The target is a STAS domain-containing protein.

Target sequence: MAITSTVSPDGNQVTIYIQGRFDFSSHQDFRNAYEKLPKVPSQYRVDLQGTTYLDSSALGMLLLLRDYAGGEQSRIQVVNCSPDVKKILLISNFEQLFDIE

Starting minibinder sequence: MRESLEELLAYFETGEYRDNFEEVADAIQRIILEGPDGFTAAQREFVHTILRIFFGGPLSEHKRQRIIRLIREMMQ

Folding the sequences together gives this model.
Amino acid sequence: MAITSTVSPDGNQVTIYIQGRFDFSSHQDFRNAYEKLPKVPSQYRVDLQGTTYLDSSALGMLLLLRDYAGGEQSRIQVVNCSPDVKKILLISNFEQLFDIE
Amino acid sequence: MRESLEELLAYFETGEYRDNFEEVADAIQRIILEGPDGFTAAQREFVHTILRIFFGGPLSEHKRQRIIRLIREMMQ
């Protein structure tokens, strides 16, 4: 399990990559990935290409990111979901809160 | 769903959620997956609220009581 991130050259977009299990063991690393940036970005991308498992704690962590990023004013994309991960997000109606691609 | 809600309620009423974090996360997961063709708006708001409160940091007594109340309302 590893969380890494990249920030665009202008600091306005952060992409957070999650490898392996996205569960509560990742909590602090996930929070650090968006809170400990030199500049508050205007757009967030969560890349789940490497994510093999996602549970209710991960859903909670995504909601907390959204609250941090401005709630209804936030711009958060969740990309590269496997079919199983996407199913969980859709069952939870997360497509109304995030841009799920 | 009723059994999963009863299990979740017990963790918060007894305070056992403090030592059983993974089990609570599993119970919430089962509630999510037991929603067949989709939750009603009320069920969706319940799930999102519980996720925010429980995973949002240390639980004050006020937040604990709020979770208990929400679970009981969902069981009615």

Every structure and effect described here is a computed prediction, and none rests on a binding measurement.

The first mutant carries the swap L51Q in binder helix 3, and predicted affinity decreases sharply against the starting design, which is the reference until a mutant improves on it. Binder L51 rests against target S56 and L63, whereas the glutamine version has no reliably modelled binding position. A polar amide is probably a poor substitute for leucine here, since burying it sheds water without guaranteeing new hydrogen bonds.

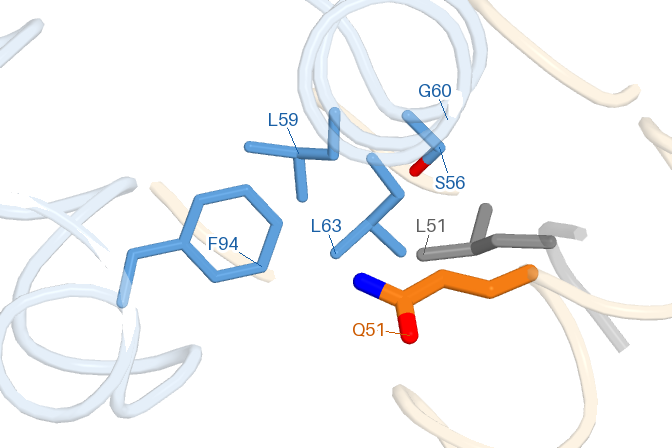
L51Q near target S56, L59, G60 and L63, with the old side chain in gray, the new one in orange and target residues in blue. In every panel, a dashed line is a polar contact in that particular model; only those that persist from model to model count as bonds in the text.

Pairing A25Q in helix 2 with L51Y is predicted to destabilize the complex greatly. In the reference, the backbone of A25 hydrogen bonds to target S56, which L51 also touches. The mutant cannot be placed with confidence. Two larger side chains may crowd the same serine, but their effects cannot be separated.

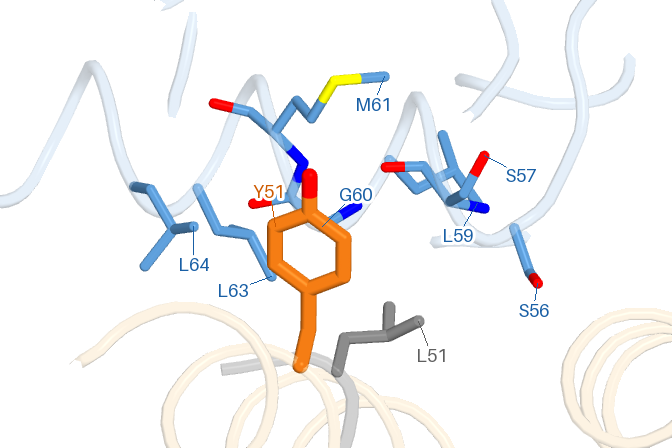
L51Y overlaid on the reference pose, beside target S56, G60, L63 and L64.

With L51T and F55H, both in helix 3, predicted binding is much reduced. Binder F55 normally lies against target F24, S56, S57 and G60, next to the patch that L51 covers. No dependable arrangement emerges for the mutant. Both replacements are smaller and more polar, which plausibly erodes the nonpolar face of this helix.

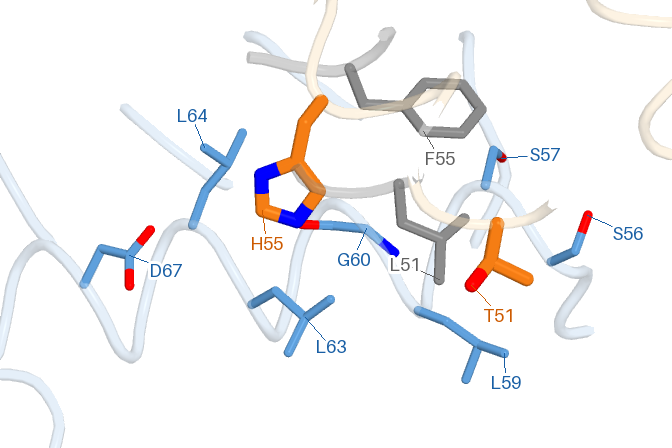
F55H and L51T with target S56, S57, G60 and L63.

The next mutant combines I32V and L33F in helix 2 with R44Y in helix 3, and predicted affinity decreases steeply. Binder I32 and L33 only graze the target around I91, while R44 leans on target N93. The new contacts are too uncertain to show which swap does the damage.

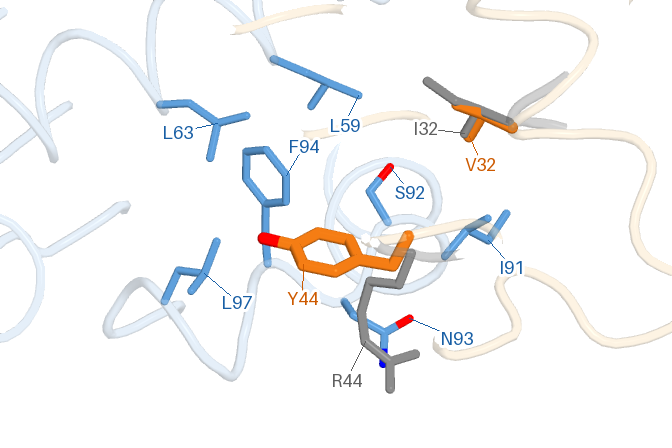
R44Y and I32V superimposed on the reference pose, near target I91, S92 and N93.

F39V, in the loop between helices 2 and 3, leaves predicted binding essentially unchanged. The phenylalanine brushes target I91, and the shorter valine makes no consistent contact at all. Losing so marginal a contact appears to cost little, and the starting design remains the reference.

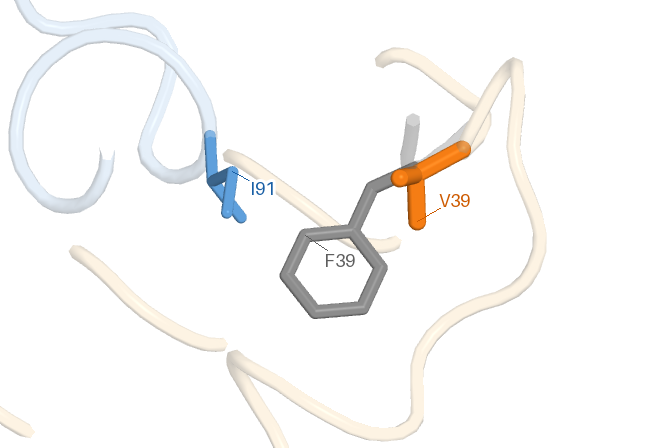
F39V beside target I91.

F21W in helix 2, together with L51F, is predicted to impair binding severely. Binder F21 sits against target F24 in the reference, but the mutant's placement is unresolved. Both swaps add bulk while staying hydrophobic, which suggests that size and shape also matter at one or both sites.

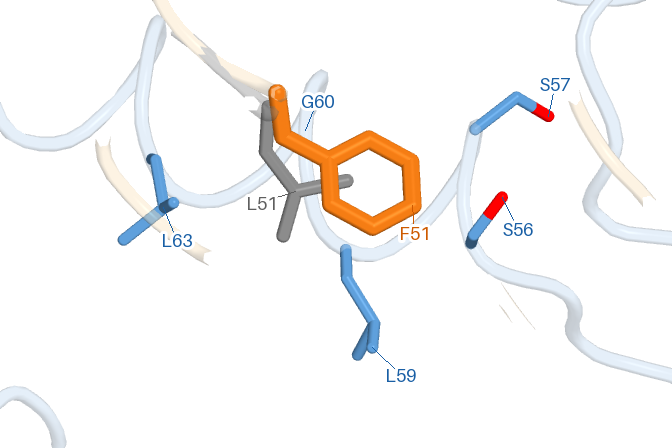
L51F laid over the reference pose, among target S56, L59, G60 and L63.

For A25Y alone, predicted binding is reduced. The backbone of A25 comes close enough to hydrogen bond with target S56, so a large, rigid ring may be awkward to accommodate there. This remains an inference, as the tyrosine mutant yields no trustworthy bound structure.

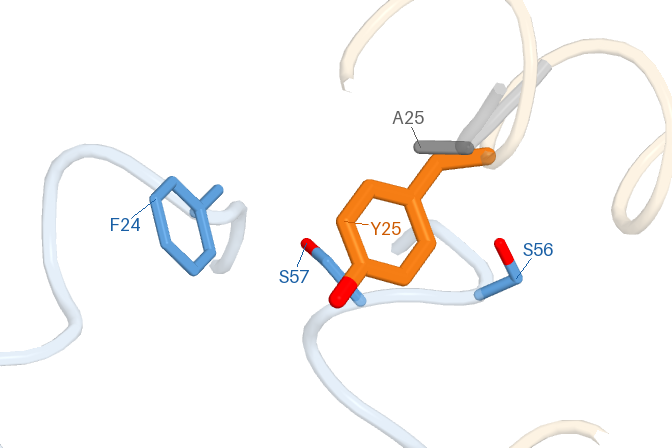
A25Y with target F24, S56 and S57.

Combining L33M, L51A and R52P brings a large decrease in predicted affinity. Binder R52, in helix 3, contacts target L63 and forms a salt bridge with target D67, although it also lies near the like charge of target R66. How the mutant would sit is unclear. Proline cannot form that salt bridge and tends to break helices, while alanine removes most of the side chain at position 51, so either could account for the loss.

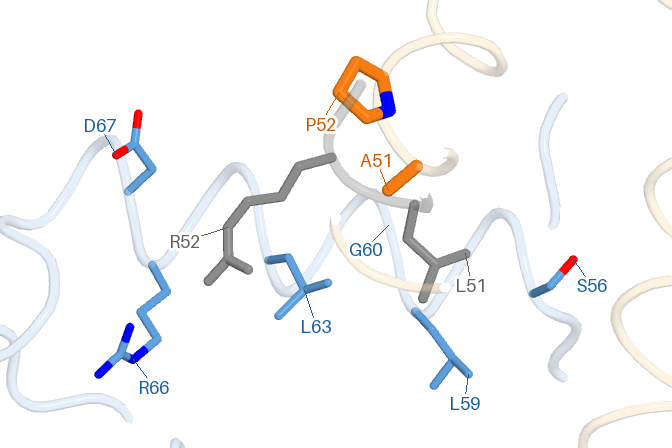
L51A and R52P facing target L63, R66 and D67.

A mutant with F21I, I28T and F55D is predicted to destabilize the complex strongly. The original residues all meet one region: F21 touches target F24, I28 in helix 2 touches target S56, and F55 touches both. No reliable geometry is available after the swaps. Putting a charged aspartate where a ring was packed is a likely penalty, though the other two changes may contribute.

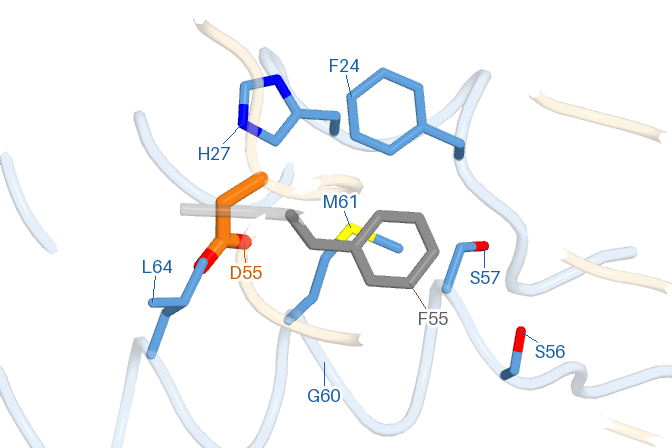
F55D overlaid on the reference pose, near target F24, S56, S57 and G60.

With A25Q and R44T, predicted affinity increases greatly. Binder Q25 keeps the backbone hydrogen bond to target S56 and adds a hydrogen bond to target D55. T44 retains the packing that arginine had against target N93 and also hydrogen bonds to it. Elsewhere, binder Q29 gains packing with target S56 as I28 loses it, binder H48 reaches target L97, and R52 is no longer close to target R66. Neutral hydrogen-bonding side chains seem to suit these polar spots, but neither swap can take the credit alone. This mutant becomes the reference.

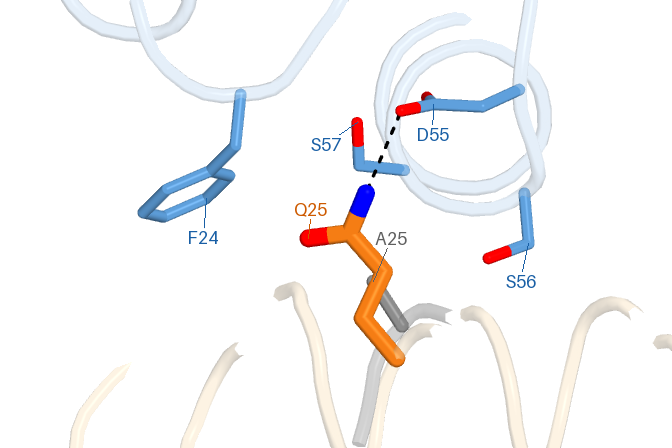
A25Q alongside target D55, S56 and S57.

On this background, the loop swap F39L is predicted to improve binding. Leucine, like the phenylalanine before it, only skims target I91, S92 and N93, so the contacts do not explain the gain. L39 is carried forward.

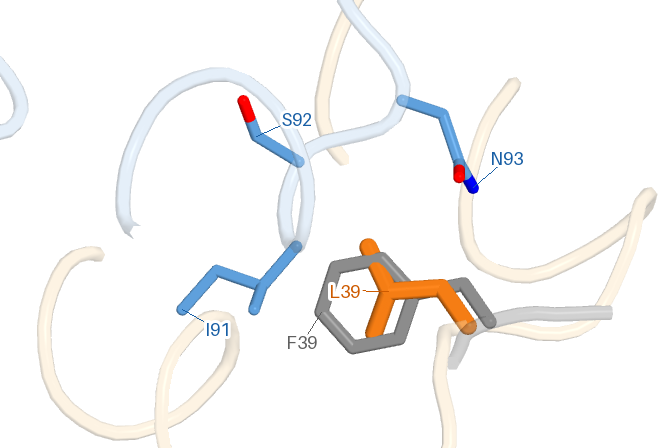
F39L next to target I91, S92 and N93.

F21P, G35A and F55M together are predicted to stabilize the complex. Binder P21 still meets target F24, and A35 in the loop makes a light contact with target I91 that glycine lacked. M55 keeps the packing against target F24, S57 and G60 but gives up S56. Meanwhile, binder Q25 trades its hydrogen bond to target D55 for bonds to S56 and the backbone of S57, and Q29 no longer packs against S56. Flexible, nonpolar methionine may follow this surface well, and an aromatic ring is evidently not required at 21 or 55. All three swaps enter the reference, with their individual shares unknown.

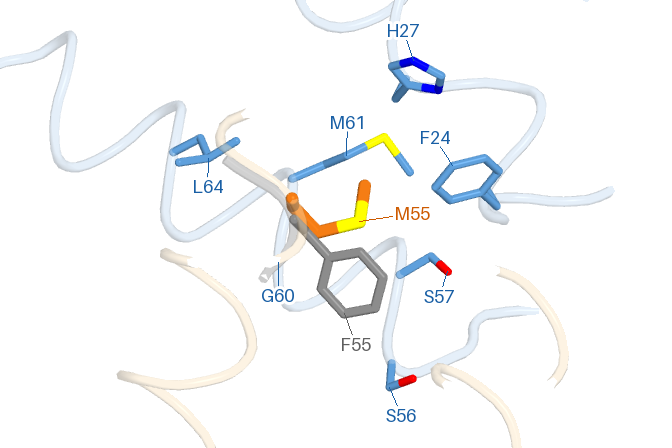
F55M among target F24, S56, S57 and G60.

Predicted binding is greatly reduced by the single swap I28A. In the current reference, I28 again lies against target S56, whereas alanine has no lasting contact with the target. Binder P21 also loses target F24, and Q25 loses two hydrogen bonds involving backbone atoms, to target S56 and S57. New contacts from Q25 to target S57 and from R52 to target L64 do not compensate, and R52 is back near target R66. The bulk of isoleucine probably helps seat helix 2 as a whole.

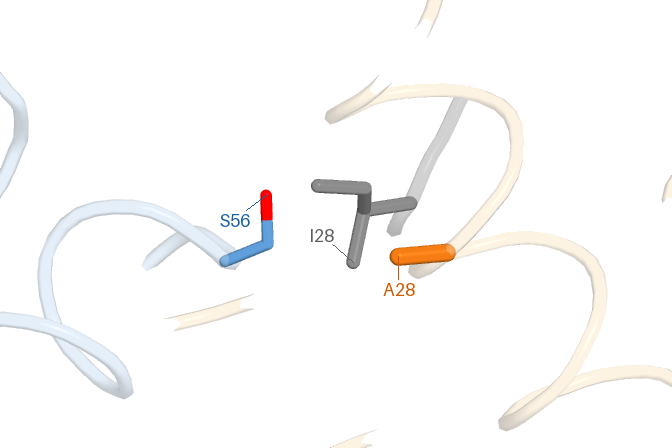
I28A beside target S56.

When H48R and L51F are made in helix 3, predicted affinity decreases sharply. Binder H48 nestles against target L63, F94 and L97 and hydrogen bonds to the backbone of target S92, while L51 now spans target S56, L59, G60 and L63. The mutant has no well-defined bound position. A charged arginine may be unwelcome among those hydrophobic residues, but L51F was also part of an earlier large loss and could be responsible.

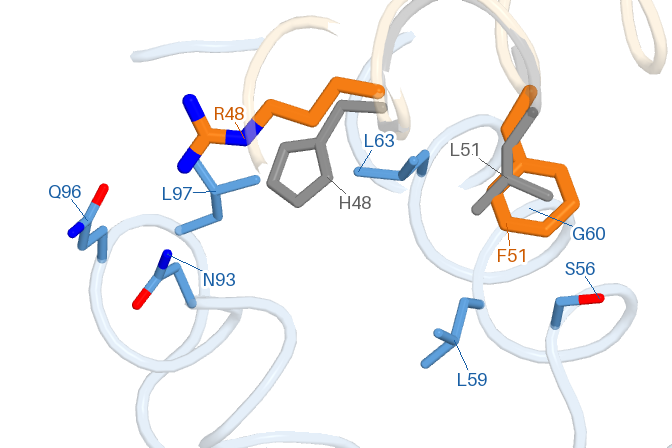
H48R and L51F superimposed on the reference pose, with target L59, G60, L63 and L97.

The combination of I32V, L51F and R52T is predicted to impair binding heavily. In the reference, I32 now packs against target I91, and R52 keeps its contacts with target L63 and D67. The mutant's contacts cannot be assigned, but valine is shorter than isoleucine and threonine cannot form a salt bridge. L51F has now accompanied large losses with three different sets of partners, which casts suspicion on it without isolating it.

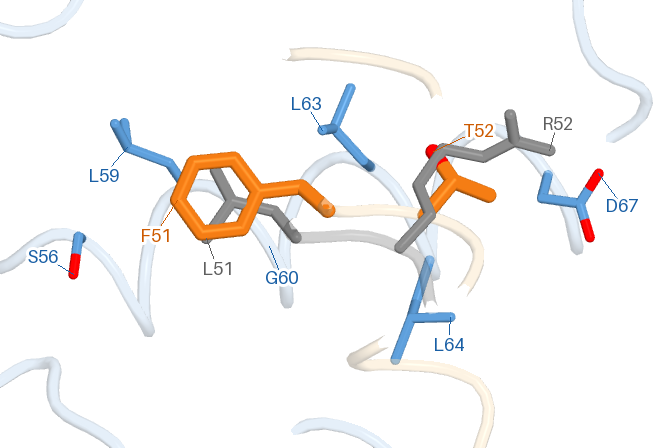
L51F and R52T near target G60, L63, L64 and D67.

For Q25F, P36E and L51M, predicted binding is reduced. F25 keeps the backbone hydrogen bond to target S56 and lies against target F24 and S57, but it cannot make glutamine's side-chain hydrogen bonds. In the loop, E36 loses proline's faint contact with target I91. M51 still touches target S56 and G60 but no longer L59 or L63. The missing hydrogen bonds and the thinner hydrophobic packing are both plausible causes.

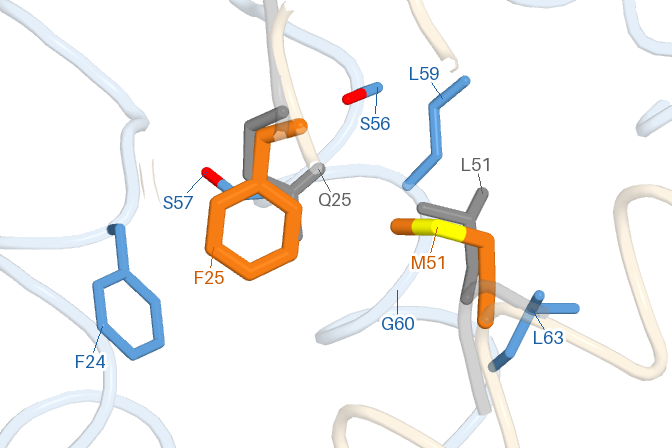
L51M and Q25F with target F24, S56, S57, L59 and L63.

Q25A with H48W is predicted to stabilize the complex. W48 preserves histidine's contacts with target L63, F94 and L97 and its hydrogen bond to the backbone of S92, and it extends to target N93 and Q96. Tryptophan seems well suited here because it offers a ring NH, as histidine does, on a broader nonpolar surface. A25 keeps only the backbone bond to target S56, and binder D26 now sits near the like charge of target D55. The contacts point to W48 as the source of the gain, although it is not tested alone. Both swaps are kept.

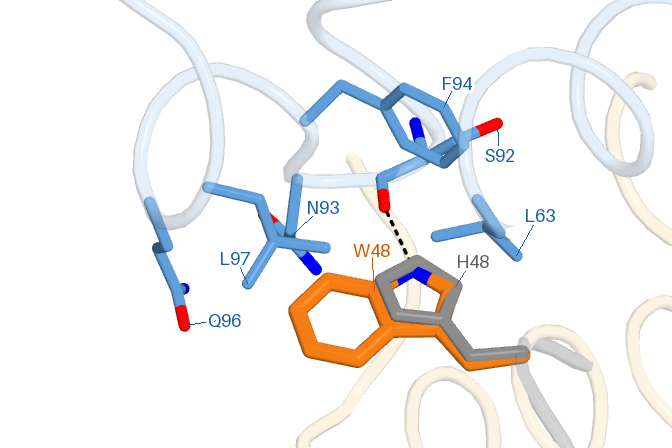
H48W among target L63, S92, N93, F94, Q96 and L97.

This mutant is the best of the series, with predicted binding greatly improved over the starting design. It carries F21P, G35A, F39L, R44T, H48W and F55M, and position 25 is alanine again.

Final sequence: MRESLEELLAYFETGEYRDNPEEVADAIQRIILEAPDGLTAAQTEFVWTILRIFMGGPLSEHKRQRIIRLIREMMQ

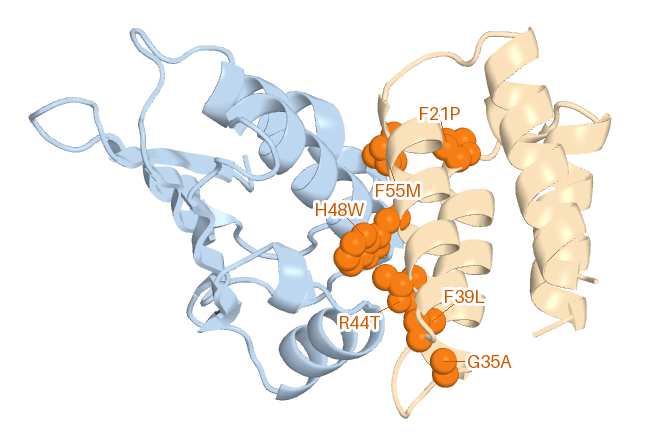
The whole final complex, with the target in pale blue, the binder in pale orange and side chains that differ from the start as orange spheres.

Against this target, the predictions favor a largely nonpolar face on binder helix 3. Leucine at 51 covers target S56, L59, G60 and L63, and every mutant that replaces it has lower predicted affinity, although only L51Q is tested alone. On one side, position 48 is best served by a large ring that can pack against target L63, F94 and L97 while donating a hydrogen bond to the backbone of S92. On the other, a nonpolar residue such as methionine at 55 meets target F24, S57 and G60. Polar contacts flank this face, with threonine at 44 bonding to target N93 and arginine at 52 pairing with target D67.

On helix 2, the favored pattern is isoleucine at 28 against target S56, alanine or glutamine at 25 with its backbone bonded to the same serine, and Q29 bonded to that serine's backbone. Binder P21 and E22 lie against target F24, while I32 and L39 cover target I91. In the final model, the backbone of L39 also hydrogen bonds to target I91 and N93.

The clearest things to avoid, judging from single swaps, are a polar residue like glutamine at 51, a residue as small as alanine at 28, and tyrosine at 25. With less certainty, because the swaps come in groups, the predictions also disfavor aromatic rings at 51, charged residues at 48 or 55, and giving up the salt bridge at 52.